# Reading the interface of a minibinder and aminoglycoside-2''-adenylyltransferase

The target, aminoglycoside-2''-adenylyltransferase from Bacillota: MKSKDKQTESVSKESFLMIIDLLSDLNIRYWVEGGWGIDVLIGKQTREHRDVDIDFDATHEKELLKKLSEIGYQITIDQRPTRAELYHPNYGNIDIHPFVISESGSVKQANPEGGWFELASDWFTKSHYEGRMIPCVSIEGQRIFHSGYDLRAIDHADLSNLNAAYPQVSEN

The starting 63-residue minibinder: QVEFSPELSAAMYRFMRDFQRRKDDGDDKDDDERFSKFRDNFGMTDEEFKEFLRILLKALKKQ

The two are predicted to dock like this:
Amino acid sequence: MKSKDKQTESVSKESFLMIIDLLSDLNIRYWVEGGWGIDVLIGKQTREHRDVDIDFDATHEKELLKKLSEIGYQITIDQRPTRAELYHPNYGNIDIHPFVISESGSVKQANPEGGWFELASDWFTKSHYEGRMIPCVSIEGQRIFHSGYDLRAIDHADLSNLNAAYPQVSEN
Amino acid sequence: QVEFSPELSAAMYRFMRDFQRRKDDGDDKDDDERFSKFRDNFGMTDEEFKEFLRILLKALKKQ
Repeated sequence: MKSKDKQTESVSKESFLMIIDLLSDLNIRYWVEGGWGIDVLIGKQTREHRDVDIDFDATHEKELLKKLSEIGYQITIDQRPTRAELYHPNYGNIDIHPFVISESGSVKQANPEGGWFELASDWFTKSHYEGRMIPCVSIEGQRIFHSGYDLRAIDHADLSNLNAAYPQVSEN
Repeated sequence: QVEFSPELSAAMYRFMRDFQRRKDDGDDKDDDERFSKFRDNFGMTDEEFKEFLRILLKALKKQ
């Protein structure tokens, strides 16, 4: 009876938590961002998510990719060094983004031109979700990460849910 | 050579990821408008904007 006609078009809560447990067991430094990251901050799943977005310690890239491949993920989009997207027929899509930590503690992500995008360390935190303390992008980080492009309808919905849970102090 | 503030860096990284996703989906209408709007929203200098466009073009070639 278990239907597979969606062919894992979404990352379920169960699949999300499996991925979180995998990253924790590998002892890889990471943060959840994107739509699942917002639901972690809110403390409940607010919608179906097509993917899970993971920032991960670049020094563990080979180990992470090897483990993902061993459990059945295949790379579907390869834009390394900035990111890769992988697909699993049962667990859905994972979008992985390597980072390094500078000597000053800032988070750096690869710039395709050979430099670095430097991000503030206070945009990364931990939040409680489903009995776990999950490393994730902070409320401020999520708001800043949504400031740089034309938002799609799903982005507006995510921000609306975040703002309902954590009202902003005056924007005027 | 060109350095970006953390806020501009975050915005550029997210724009780049959205830009790549749109190209993967075949959604490339209004790109010039999106670039100009981004520049204006962040008050980018001409040198910053030129480097931003290089980054976006390089990101497309990494496929």

The target site combines aromatic residues (Phe117, Trp123, Phe145, Tyr149), acidic ones (Glu33, Glu113, Asp150) and polar ones (Gln79, His97, Gln109). The binder's first helix supplies most contacts, while its second reaches target Gly148 and its third meets the target's Pro112 loop.

All structures, and all verdicts on binding, come from computation rather than experiment. Each trial modifies the parent, the best design so far, and substitutions always refer to the binder.

## Trial 1: R14L, R17I, K58L

Problem: Can hydrophobic residues replace these positive charges?

Solution: Predicted affinity decreases, and the binder cannot be placed reliably. Both parent arginines pair with target Glu33, so losing their charges is a plausible cause, though K58L may contribute.

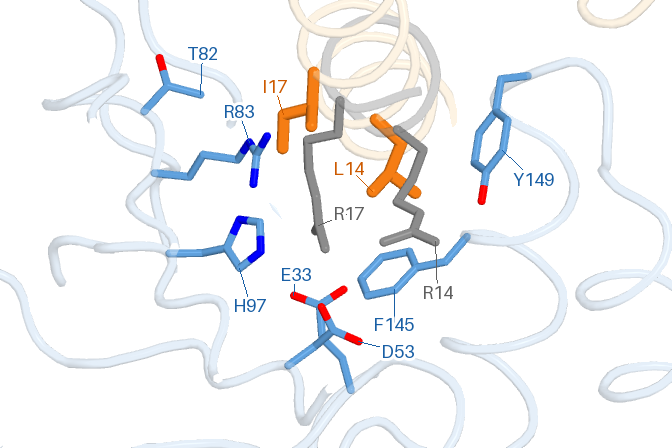
R17I and R14L near target Glu33, with old side chains gray, new ones orange and target residues blue. These views use one predicted model apiece and draw its polar contacts as dashes; the discussion ignores those that don't recur across predictions.

## Trial 2: M16L, Q20F, L57E

Problem: What follows from M16L and Q20F in helix 1, with L57E in helix 3?

Solution: The modelled interface deteriorates, leaving no dependable pose. Parent Met16 rests against target Pro112 and Phe117, and parent Gln20 against target Gln79, but blame cannot be assigned.

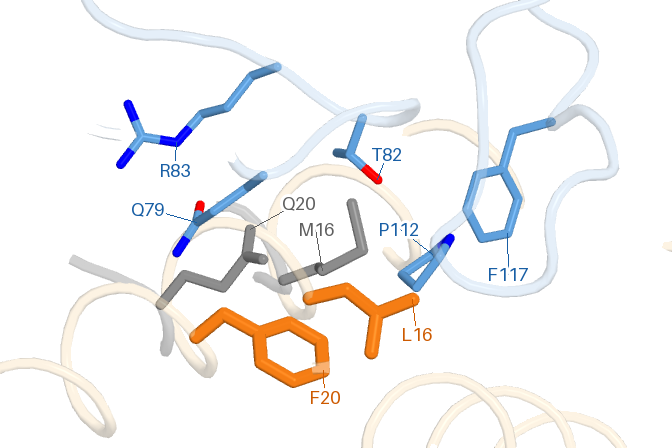
M16L and Q20F near target Gln79, Pro112 and Phe117.

## Trial 3: F42R, I55V, K62R

Problem: How do two new arginines and a smaller hydrophobic residue fare?

Solution: A weaker binder is expected, its placement uncertain. Valine may cover target Asn111, Glu113 and Phe117 less fully than binder Ile55, but its effect is not isolated.

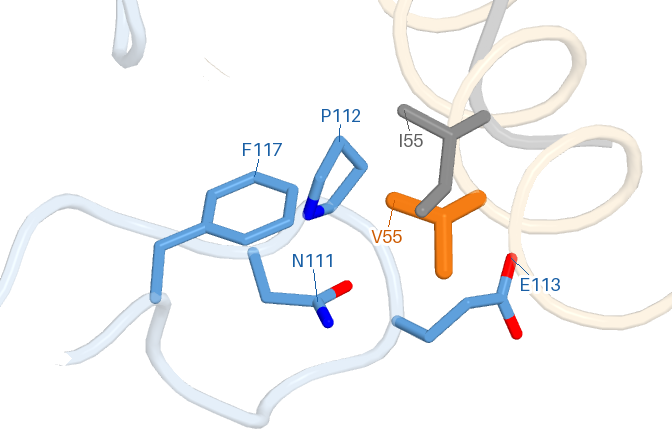
I55V near target Asn111, Glu113 and Phe117.

## Trial 4: Y13R

Problem: What does a positive charge do at binder position 13?

Solution: It is predicted to be neutral, so the parent stays. Arginine trades a hydrogen bond to target His97 for one to Gln109 and pairs with target Glu33 and Asp55. Binder Arg14 loses its own salt bridge, perhaps cancelling the gain.

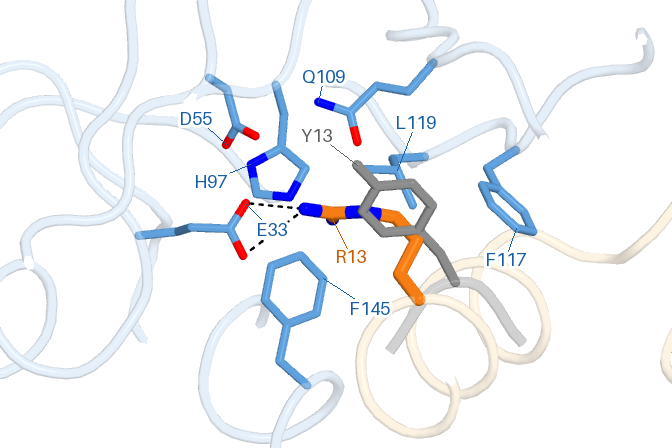
Y13R near target Glu33, Asp55 and Gln109.

## Trial 5: Q20S

Problem: Can a shorter polar residue replace binder Gln20?

Solution: Predicted affinity decreases sharply, and no reliable pose emerges. Serine may not reach target Gln79, though that contact hardly explains so large an effect.

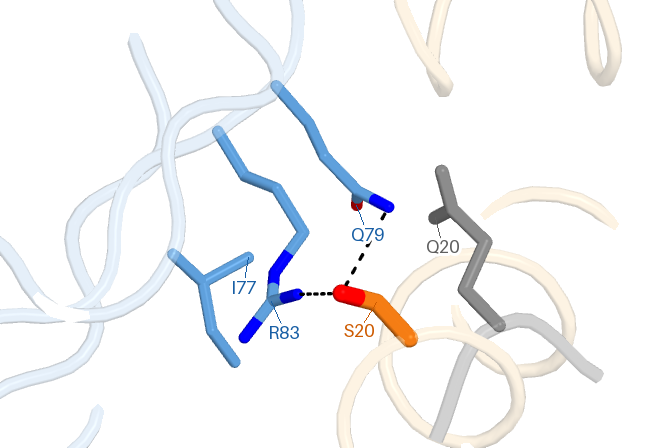
Q20S near target Ile77, Gln79 and Arg83.

## Trial 6: F42H

Problem: What happens when this helix 2 ring becomes smaller and polar?

Solution: The modelled interface improves greatly, and F42H is carried forward. Phenylalanine lies against target Ser147 and Gly148, whereas histidine only grazes Gly148. The benefit may be indirect, since binder Arg14 gains a hydrogen bond to the target's Ile144 backbone.

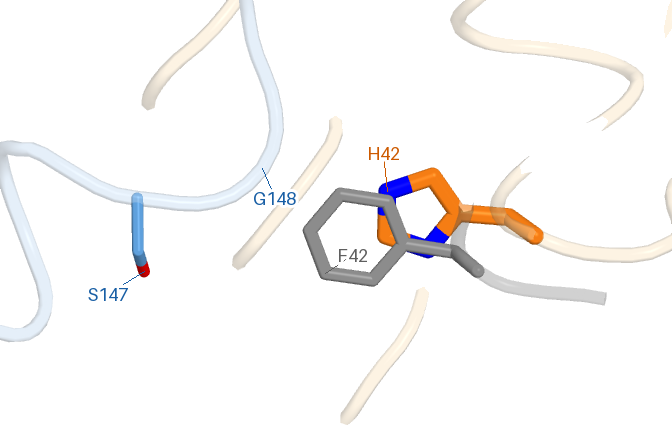
F42H beside target Ser147 and Gly148.

## Trial 7: Y13R

Problem: How does Y13R behave alongside binder His42?

Solution: Here it is predicted to be strongly deleterious. Arginine pairs with target Glu33 but gives up tyrosine's contact with Leu119, while binder Arg14 loses backbone bonds to target Ile144 and Ser147. A substitution's effect can depend on its parent.

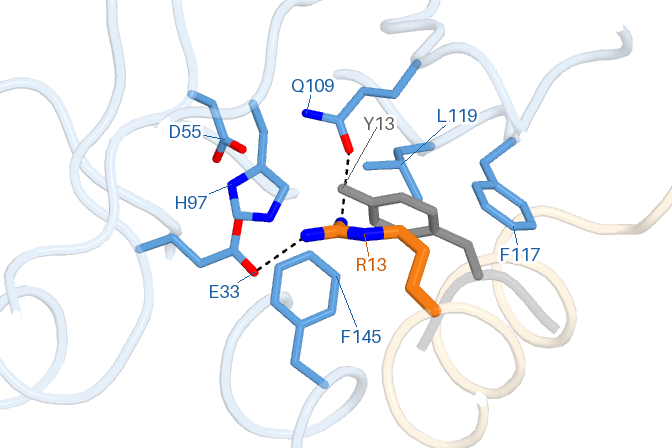
Y13R near target Glu33, Gln109 and Leu119.

## Trial 8: Y13H, R22K, K62R

Problem: What about a histidine plus two charge-preserving swaps?

Solution: A much weaker binder is expected, with no trustworthy placement. Parent Tyr13 hydrogen-bonds to target Gln109, and parent Arg22 to the target's Asp150 backbone, so disturbing either could matter.

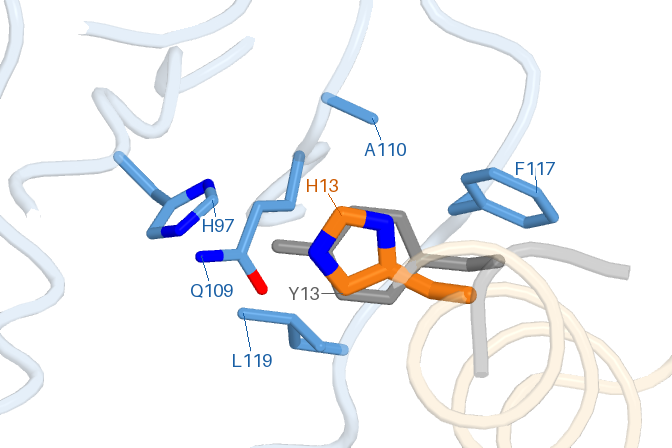
Y13H near target Gln109, Phe117 and Leu119.

## Trial 9: K37E, R54P, L60V

Problem: How do a charge reversal, a proline and a valine combine?

Solution: Predicted affinity decreases. K37E removes a salt bridge to target Asp150, R54P removes one to Glu113, and binder position 60 loses its backbone bond to target Gln79. Proline may also strain helix 3.

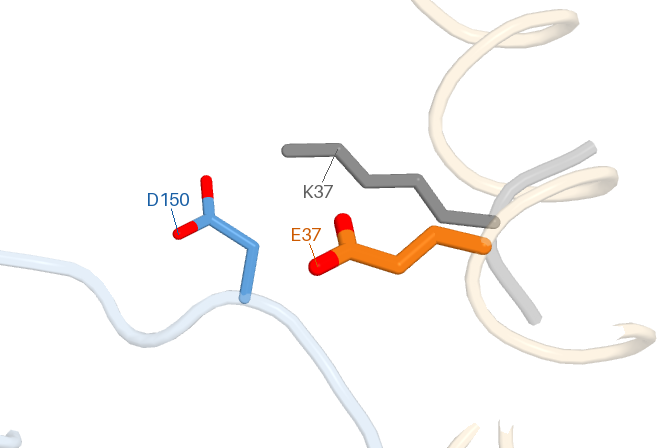
K37E beside target Asp150.

## Trial 10: D18W

Problem: Does a large aromatic suit binder position 18?

Solution: The modelled interface deteriorates severely, and the pose becomes uncertain. The parent aspartate touches target Tyr149 near Asp155. Tryptophan removes a possible repulsion but may be too bulky.

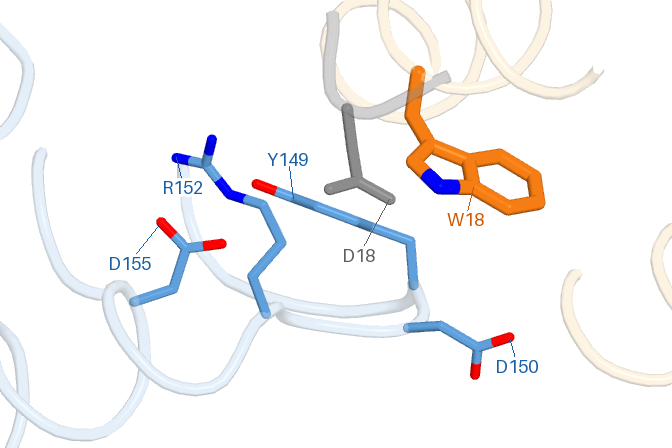
D18W near target Tyr149 and Asp155.

## Trial 11: Y13F, Q20Y, K37Q

Problem: What comes of removing a hydroxyl, adding a ring and neutralizing a lysine?

Solution: Predicted affinity falls steeply, without a credible pose. All three parent residues make polar contacts, respectively with target Gln109, with Gln79 and Thr82, and with Asp150. Their contributions cannot be separated.

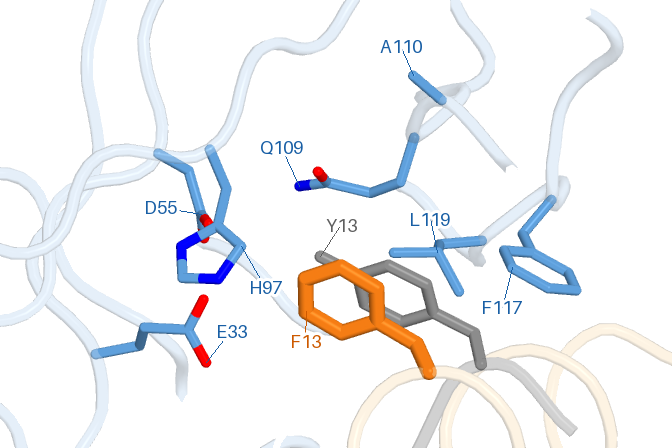
Y13F near target Gln109 and Phe117.

## Trial 12: A10K

Problem: Can lysine replace this small helix 1 residue?

Solution: The substitution is predicted to be deleterious. Alanine skims target Glu118, Leu119 and Trp123, while lysine only brushes Glu118, forming no salt bridge. Such faint contacts leave the cause unclear.

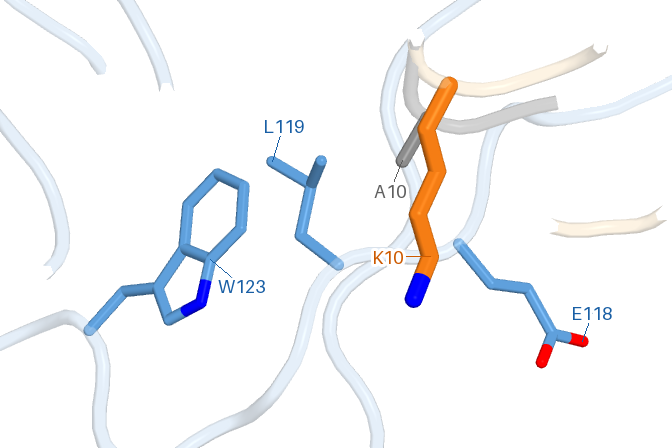
A10K near target Glu118, Leu119 and Trp123.

## Trial 13: R17H

Problem: Can histidine stand in for binder Arg17?

Solution: The variant is expected to be a far weaker binder, and its position is unresolved. Arginine pairs with target Glu33 and hydrogen-bonds to His97. Shorter and mostly uncharged, histidine probably cannot do both.

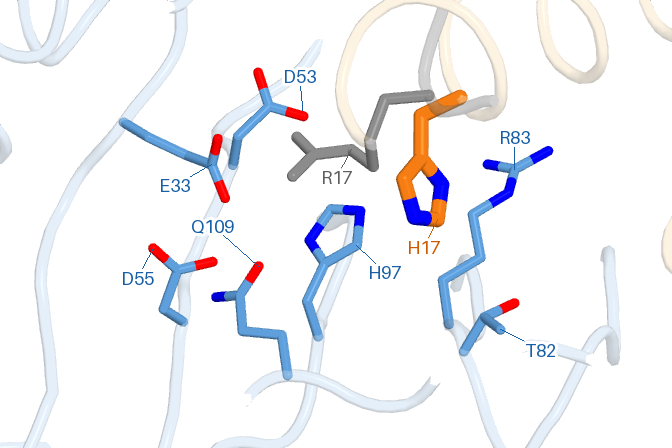
R17H near target Glu33 and His97.

## Trial 14: Y13M, L60K, K62M

Problem: What do two methionines and a lysine bring?

Solution: Predicted affinity increases, giving a new parent. In a shifted pose, binder Met13 lacks tyrosine's hydrogen bond but adds target Phe145 to its neighbours Gln109, Phe117 and Leu119. Binder Met62 settles against target Gln79 and Pro112, while binder position 60 loses contact. Flexible nonpolar chains plausibly fit these surfaces, although no substitution earns individual credit.

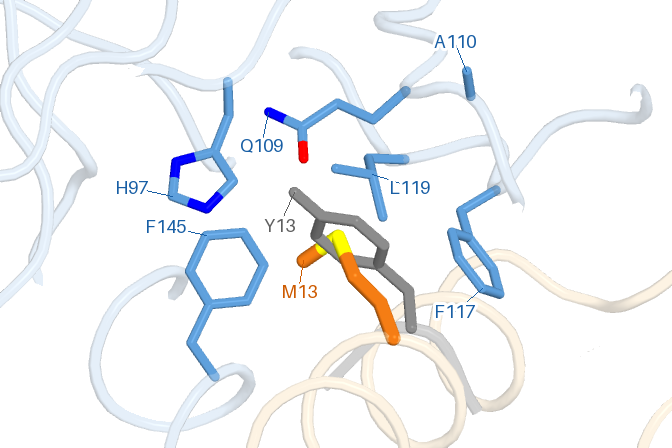
Y13M near target Phe117, Leu119 and Phe145.

## Trial 15: P6K, R17L, M62F

Problem: What if helix 1 gains a lysine and loses an arginine, alongside M62F?

Solution: The modelled interface deteriorates greatly. Binder Lys6 gains a salt bridge to target Glu118, but R17L removes polar bonds to target Glu33 and Gln109, and M62F releases Gln79 and Pro112. These losses apparently dominate.

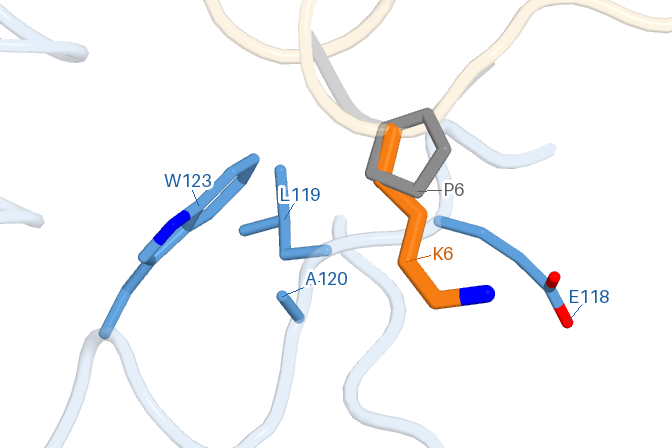
P6K near target Glu118 and Trp123.

## Trial 16: M16L, R17K, K58E

Problem: How do two conservative swaps fare with a charge reversal?

Solution: Together they are predicted to be deleterious. M16L preserves its contacts and K58E adds target Glu113. Binder Lys17 exchanges target Glu33 for target Asp53 and Asp95 and approaches Arg83, suggesting that charge alone cannot replace arginine's geometry.

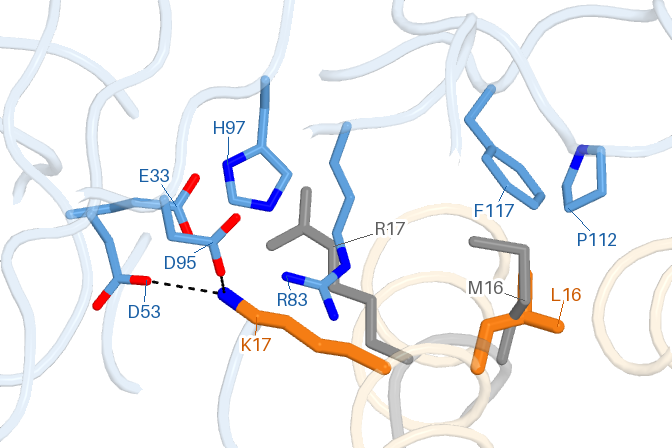
R17K and M16L near target Glu33, Asp53, Asp95 and Phe117.

## Trial 17: D24R, E51L, K58E

Problem: What does K58E do in company with D24R and E51L?

Solution: The combination is predicted to be beneficial and is kept. Binder Leu51 and Glu58 contact target Glu113, and binder Arg24 meets target Ile77 despite nearby Arg83. Binder Arg34 and Arg54 gain salt bridges to target Asp150 and Glu113, respectively. E51L may ease repulsion, but credit belongs to the set.

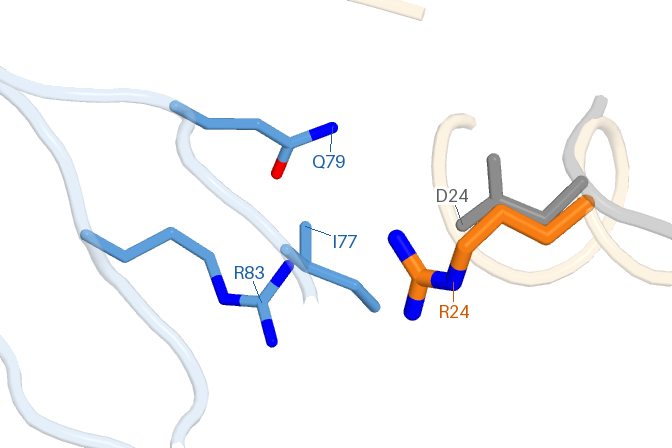
D24R near target Ile77, Gln79 and Arg83.

## Trial 18: R17K, Q20N, R21M

Problem: What happens when lysine, asparagine and methionine enter helix 1 together?

Solution: Predicted affinity decreases sharply. Binder Lys17 again leaves target Glu33 and approaches Arg83. R21M removes a like-charge pairing with target Arg152 but loosens that contact, and Q20N stays marginal. The arginine loss at position 17 is a likely contributor.

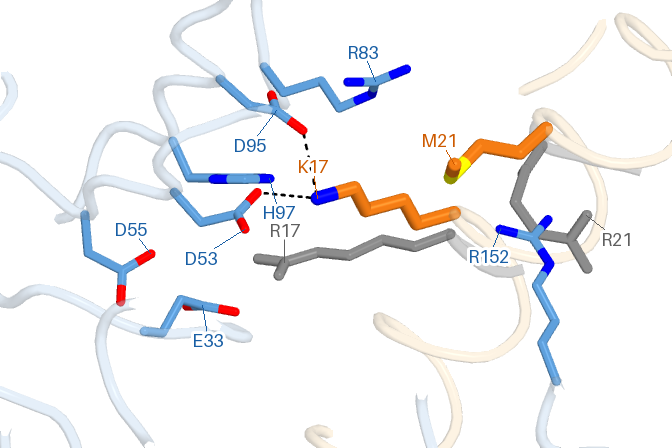
R17K and R21M near target Glu33, Arg83 and Arg152.

## The resulting design

The best design, from trial 17: QVEFSPELSAAMMRFMRDFQRRKRDGDDKDDDERFSKFRDNHGMTDEEFKLFLRILLEAKKMQ

It carries Y13M, D24R, F42H, E51L, K58E, L60K and K62M. Its interface is confidently modelled, and it is expected to be a much stronger binder than the start.

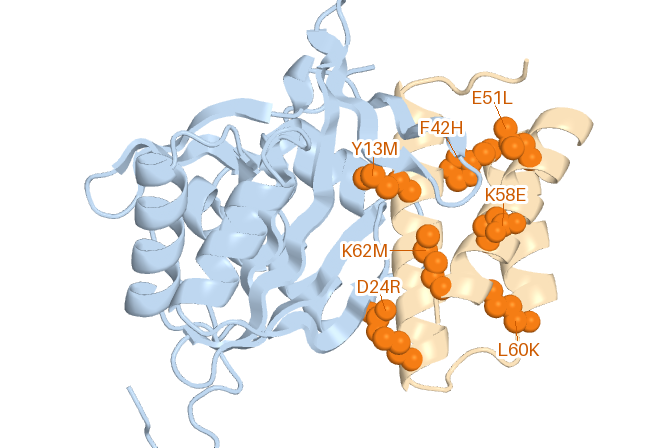
The final complex, with the target pale blue, the binder pale orange and substituted side chains as orange spheres.

## What this target wants from a binder

The predictions favor arginines at binder positions 14 and 17, facing target Glu33. Beside them, nonpolar binder residues Pro6, Ala10, Met12, Met13 and Met16 cover the patch around target Phe117, Leu119, Trp123 and Phe145.

Helix 3 supports this core with hydrophobic Leu51, Ile55 and Met62 along the target's Pro112 loop. Positive binder residues at 34, 37 and 54 complement target Asp150 and Glu113. Histidine is preferred to phenylalanine at binder position 42, despite little direct contact.

The predictions discourage replacing binder Arg17 or Gln20, since every variant doing so fares worse. They also disfavor tryptophan at 18, lysine at 10 and, once His42 is present, arginine at 13. A new salt bridge is no guarantee of higher predicted affinity when established contacts are lost with it.